Fitting a minibinder to an Acinetobacter CENP-V/GFA domain protein

The surface this binder covers has two parts: a helical stretch rich in methionines, aromatics and other nonpolar side chains, and a neighbouring group of loops and strands that mixes nonpolar with basic residues. The target is a CENP-V/GFA domain-containing protein from Acinetobacter, and the binder has 91 residues and four helices.

Target sequence: MSLEISCSCQHNKLVLNGPVIMRFICHCLICQNVYKAPYADVVVAWKNDIVATKPQTLEFKKFRMPPAVNRGLCTQCQKPVYGYLKSYVKHDLAFIPAQNFKDPSVLPKPCLHEFYHRAVSPIEDGLPKYYGYMHSMFGLSKALIKSLHSL

Starting binder: GPPPSYFRLDEEEMARFLQELADESGGNAEYFGAAIHLMFLGMADEPDEDPAQIRLFFRAAGKQLDASSSADFRSFRDRFRELFDRFRRRQ

Every structure and binding effect here is inferred by computation, not observed in an experiment. Mutations are always in the binder, and each candidate is compared with its parent, the best design so far.

The first candidate is F7T/E30S. F7, in the binder's opening loop, rests on target H117 and G132. E30, in helix 2, touches target K90 and hydrogen-bonds to H91. Is this a weaker or stronger partner for the target?

Prediction: apparently neither. T7 only grazes target H135, and S30 keeps K90 but loses the hydrogen bonds, which suggests they are dispensable here. The parent stays.

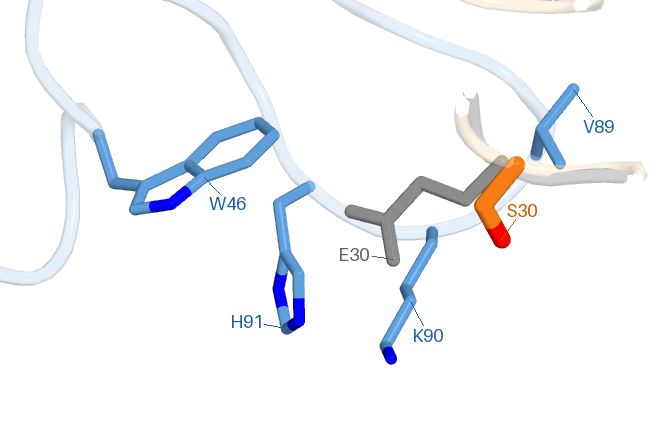
E30S beside target V89, K90 and H91, with the old side chain gray, the new one orange and target residues blue. In every panel, a dashed line is a polar contact in that particular model; the description keeps to bonds found in a majority of the models.

F17, in helix 1, lies against target H135 and F138, while Y31, in helix 2, covers target L148 and H149. Does the binder bind better with F17L/Y31R?

Prediction: no, about the same. L17 retains F138, and R31 merely brushes target I145 and H149. Neither aromatic ring seems essential.

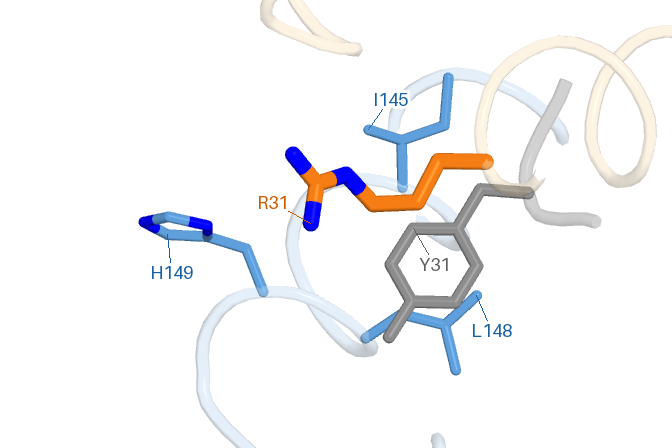
Y31R with target I145, L148 and H149.

L21F/E24K alters helix 1, where L21 nestles among target F138, S141, K142 and I145. E24 touches target I145 and K146, with a backbone hydrogen bond to H149. Does the pair compromise binding?

Prediction: yes, severely. No reliable pose emerges, so reasons are guesses: phenylalanine may crowd the leucine's space, and lysine may repel target K146.

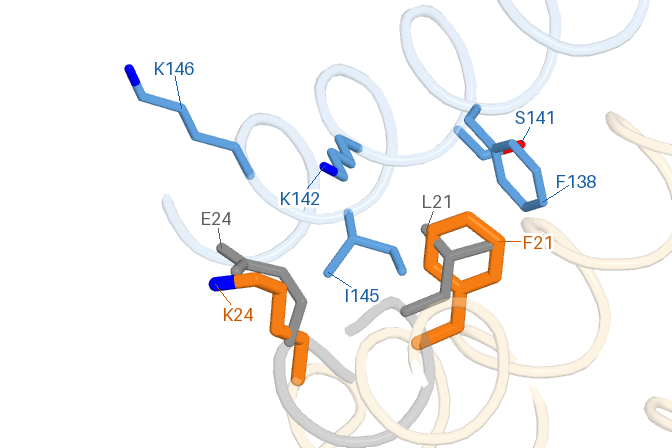
L21F/E24K with target F138, S141, K142, I145 and K146.

In helix 4, R79 leans on target Y88, and R90 touches target M65 near the like-charged R64. Is R79I/R90Q a tighter or looser binder than the parent?

Prediction: neither. I79 still meets Y88, and Q90 skims target M65, P66 and P67. Relief of the repulsion may be offset by lost packing, including that of binder F76 on Y88.

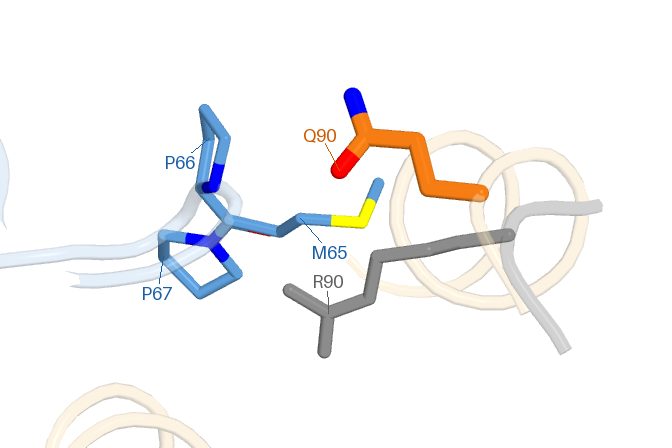
R90Q near target M65, P66 and P67, with the old binder laid onto the new pose.

L21E/F57I changes the leucine beside target F138 and I145, along with a helix 3 phenylalanine that touches target M134. Is it neutral for binding?

Prediction: no, it is highly detrimental. The complex cannot be modelled with confidence. A charge among nonpolar neighbours is probably costly, though shrinking F57 could also matter.

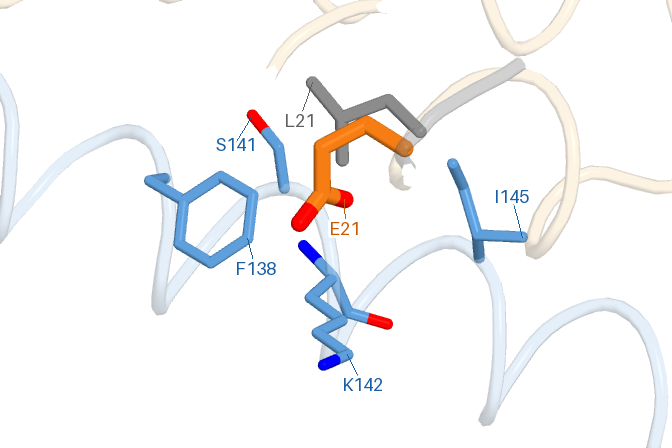
L21E laid onto the parent's pose, with target F138, S141, K142 and I145.

Y31R/L38M replaces the tyrosine over target L148 and H149, and a helix 2 leucine tucked against target L93, F95, L140 and L144. Is the variant a weaker or stronger partner?

Prediction: weaker, it appears. Both new residues keep those neighbours, so the contacts explain little. Since Y31R was tolerated alongside F17L, suspicion falls on methionine, whose flexibility may suit this hydrophobic hollow less well.

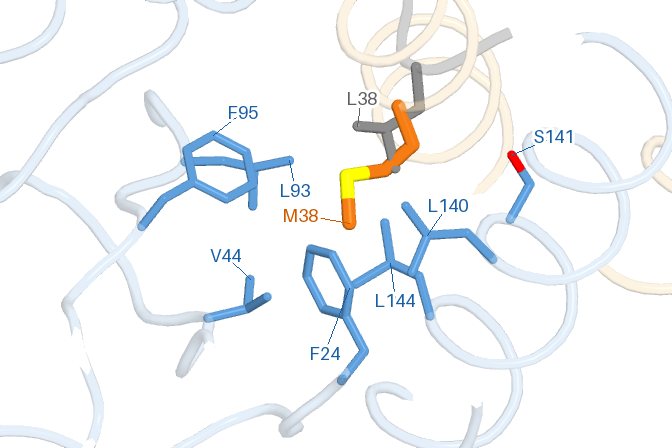
L38M among target L93, F95, L140 and L144.

L21A/Y31E trims the side chain facing target F138 and I145 and puts an acid where tyrosine meets target L148 and H149. Does it bind better?

Prediction: no, worse, and the pose is uncertain. Both mutations remove nonpolar surface facing the target's last helix, and either could be responsible.

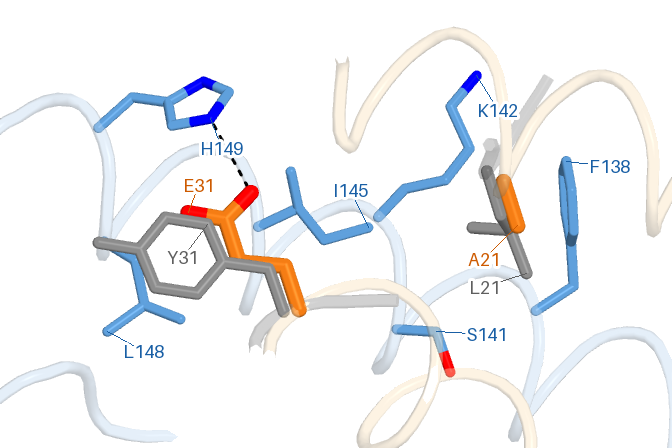
L21A/Y31E with target F138, S141, K142, I145, L148 and H149.

L21F/G42Y enlarges both the leucine next to target F138 and a helix 2 glycine that lightly touches target F115, Y133 and M137. Is binding compromised?

Prediction: yes, badly, with no dependable pose. Tyrosine may not fit where glycine sat. Leucine, too, may be the right size and polarity at 21: every replacement has fared poorly, though always with a second mutation.

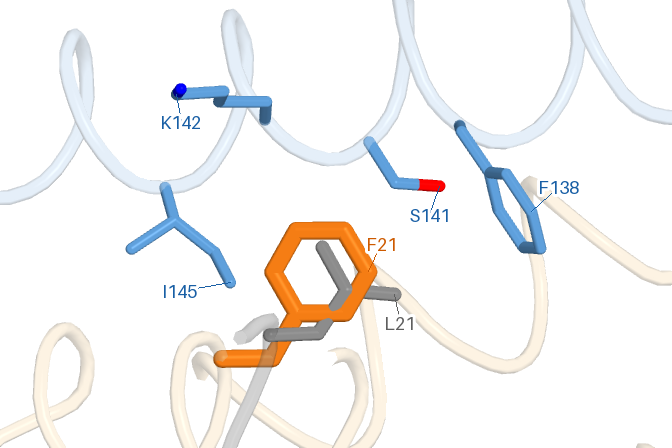
L21F with target F138, S141, K142 and I145.

S25, in helix 1, just reaches target I145 and H149, while the loop residue E49 has no steady partner. Is S25A/E49L tighter or looser than the parent?

Prediction: tighter. A25 settles against I145, and L49 finds target Y133. Both trade a polar group for nonpolar contact, plausibly a good exchange on this surface, though their shares cannot be separated. This becomes the parent.

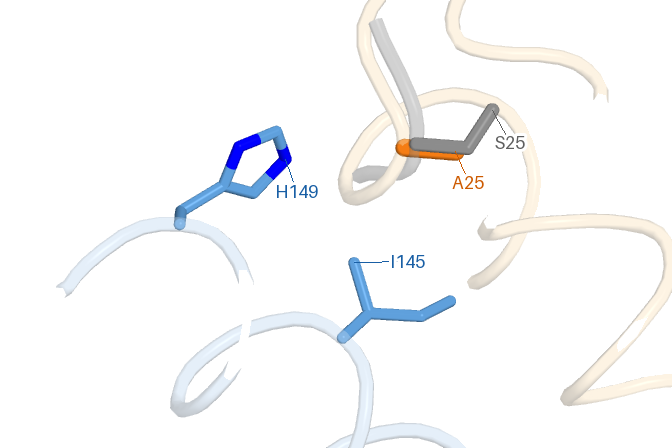
S25A with target I145 and H149.

In the new parent, L9 of the opening loop touches target M134 and F138, and D72 in helix 4 grazes target V89. Is L9F/D72Y a neutral change?

Prediction: no, it is detrimental. F9 keeps M134 and swaps F138 for H135, while Y72 rests on V89. The contacts give no clear cause for the decline.

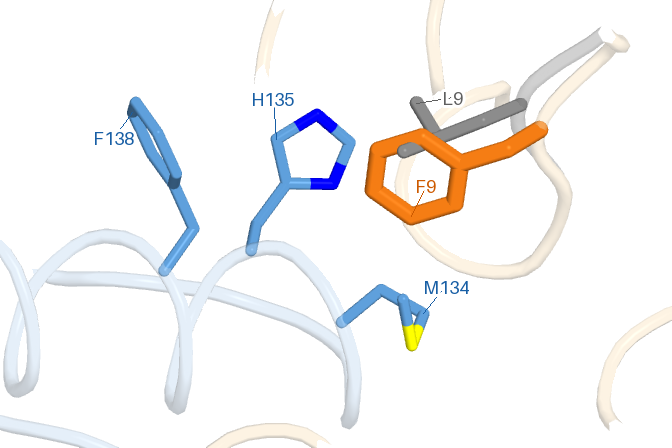
L9F with target M134, H135 and F138.

F7T/M39I removes the ring on target H117 and G132 and changes a helix 2 methionine that touches target M137 and F138, with a backbone hydrogen bond to Y133. Is it a weaker or stronger partner?

Prediction: apparently neither. T7 meets target H135, and I39 keeps M137 and F138, adds S141 and loses the hydrogen bond. Isoleucine seems big enough to stand in, but the parent stays.

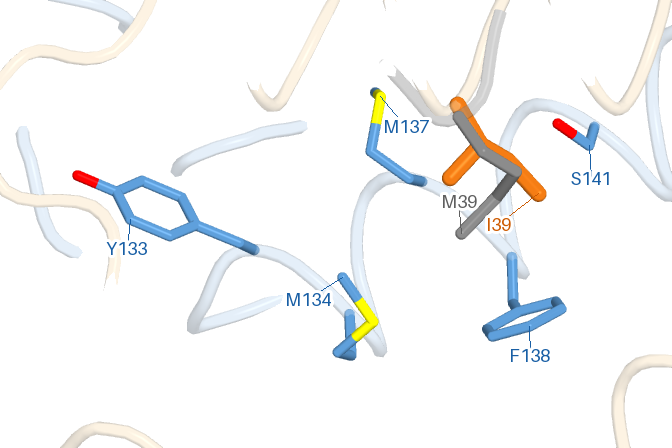
M39I with target Y133, M134, M137, F138 and S141.

A25 sits against target I145, and M43, in helix 2, against target Y133. Does the binder do better with A25I/M43L?

Prediction: no, far worse, and its placement is unreliable. Position 25 may have room only for small residues such as serine and alanine, or branched leucine may fit poorly at 43.

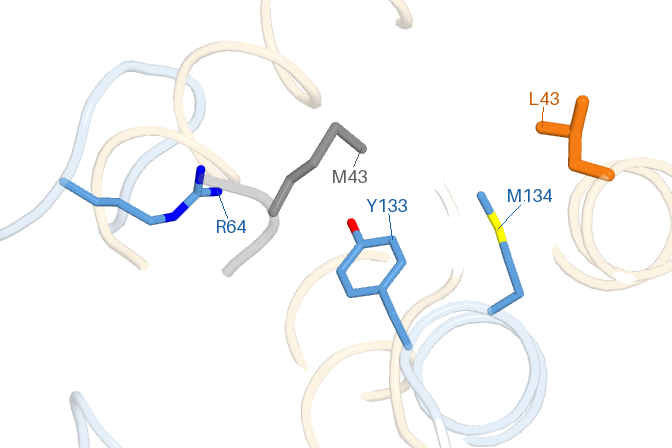
M43L laid onto the parent's pose, with target R64, Y133 and M134.

E24 touches target I145 and K146, while A34, in helix 2, hardly reaches target L93 and L144. Does E24A/A34H compromise binding?

Prediction: it doesn't; it strengthens it greatly. A24 keeps I145 and the backbone hydrogen bond to target H149. H34 packs against target S87 and L93 and hydrogen-bonds to the backbone of H91. Histidine may fill an underused space, while alanine favors a helix, but neither is tested alone. Both carry forward into a new parent.

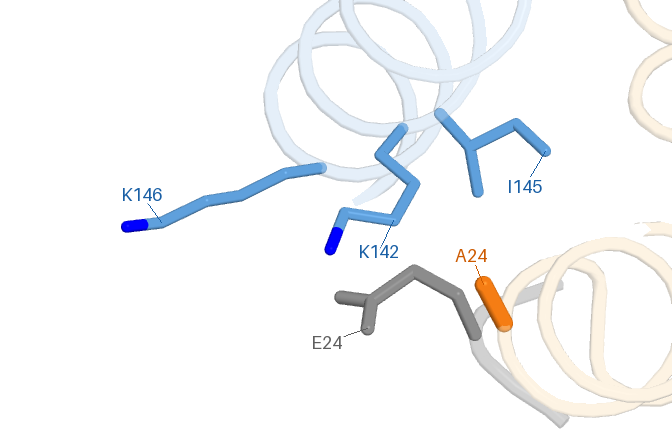
E24A with target K142, I145 and K146.

P2, in the opening loop, has no lasting target contact. D45, at the end of helix 2, forms a salt bridge with target R64 and touches Y133. Is P2D/D45E tighter or looser than the parent?

Prediction: neither; affinity matches. D2 stays unengaged, and E45 keeps Y133 but loses the salt bridge, apparently at little net cost. The parent is unchanged.

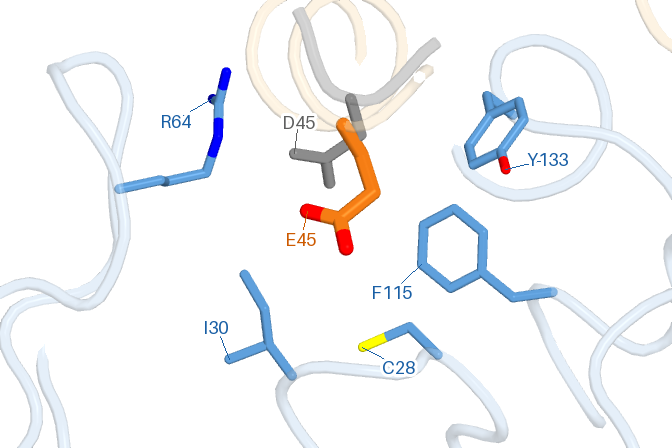
D45E with target I30, R64, F115 and Y133.

P2D/M39V changes that same free proline and the methionine on target M137 and F138. Is it neutral?

Prediction: no, it is detrimental. D2 again touches nothing steadily, and V39 keeps both neighbours. P2D was tolerated in the previous candidate, so valine is the likelier cause, perhaps filling less space than methionine or isoleucine.

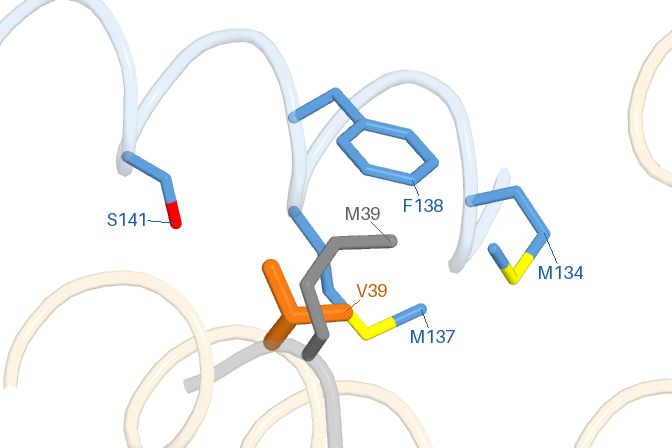
M39V with target M134, M137, F138 and S141.

D45E/E46N alters the aspartate paired with target R64 and the adjacent loop glutamate, which lies on target Y133. Is the variant a weaker or stronger partner?

Prediction: stronger, it appears. E45 now holds the salt bridge and touches target F115 and Y133, while N46 stays on Y133. D45E brought no gain with P2D, which points to E46N or the combination. Removing an adjacent negative charge may help E45 settle. This becomes the parent.

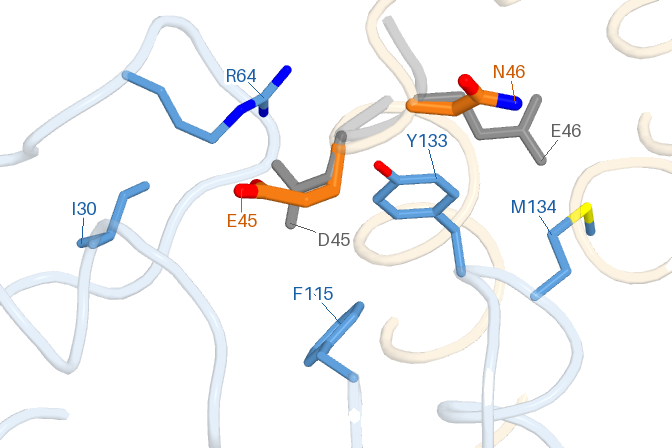
D45E/E46N with target I30, R64, F115, Y133 and M134.

A24 contacts target I145 and H149, and L41, in helix 2, rests on target P67 and A68. Does A24T/L41A bind better?

Prediction: no, much worse. T24 keeps its contacts and adds target K146, while A41 leaves P67 and A68 for L85. Binder E30 also loses its hydrogen bonds to target H91. Lost leucine packing is a plausible cause, though threonine also suits helices poorly.

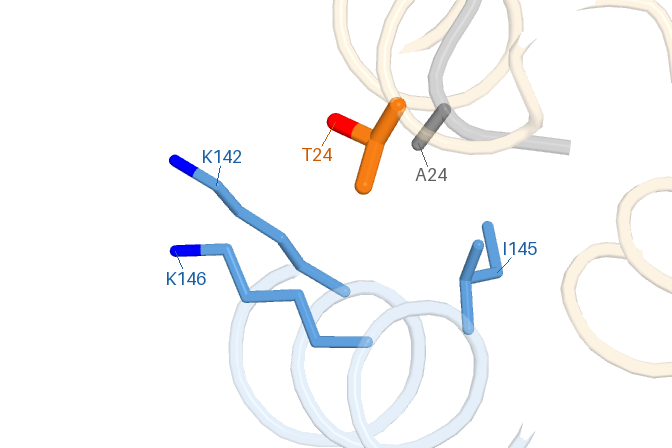
A24T with target K142, I145 and K146.

In helix 2, H37 touches target L85 and Y88 and hydrogen-bonds to the backbone of K86, while F40 covers target P67. Does H37W/F40I compromise binding?

Prediction: yes, heavily. W37 keeps the hydrogen bond and spreads onto target P67 and S87, but I40 scarcely reaches P67, and binder E30 again loses its bonds to target H91. Tryptophan may crowd the loops, or the proline may need phenylalanine's flat face.

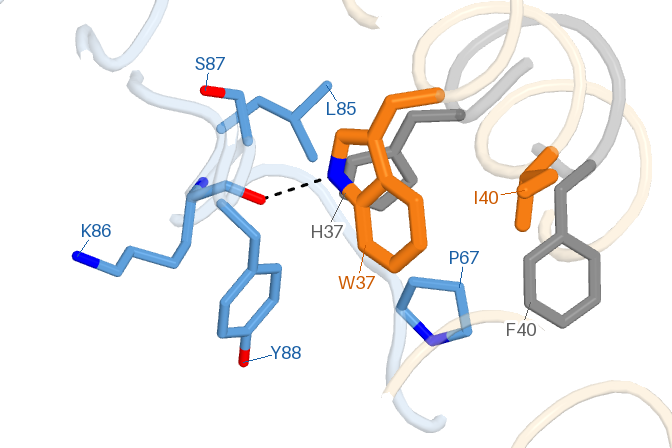
H37W/F40I with target P67, L85, K86, S87 and Y88.

The best design overall is the starting binder with E24A/S25A/A34H/D45E/E46N/E49L. It has a confidently modelled interface and is predicted to bind far better than the start.

Final binder: GPPPSYFRLDEEEMARFLQELADAAGGNAEYFGHAIHLMFLGMAENPDLDPAQIRLFFRAAGKQLDASSSADFRSFRDRFRELFDRFRRRQ

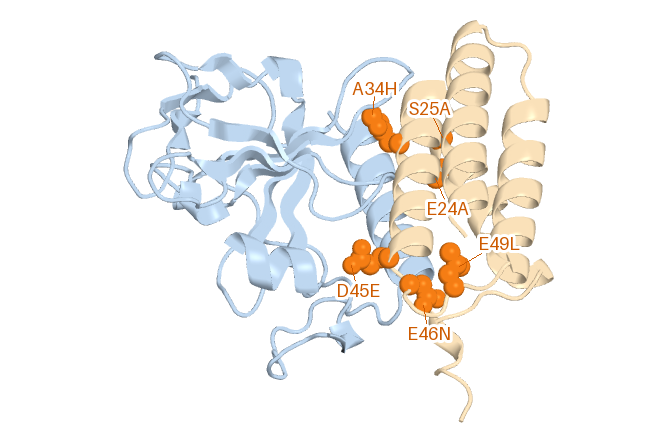
The final complex, with the target pale blue, the binder pale orange and side chains that differ from the start as orange spheres.

For this target, the predictions favor well-fitted nonpolar side chains along its last helix: binder L21 by target F138, L38 by L140, and methionine or isoleucine at 39 by M137. At the target's loops, they favor keeping binder H37 by L85 and Y88, and F40 and L41 on P67. Binder positions 7, 17, 30, 79 and 90 look more forgiving.

The predicted gains come with alanines at binder positions 24 and 25, a histidine at 34 that reaches the backbone of target H91, and E45 with a neutral N46, facing target R64 and Y133. L49 comes with a gain too, although neither it nor A25 keeps a steady target contact in the final model.

The predictions argue against replacing L21, adding bulk at 25, 37 or 42, and shrinking 39 to valine or 41 to alanine. Because mutations come in pairs, each warning is provisional, but extra contacts alone are a poor guide to predicted binding here.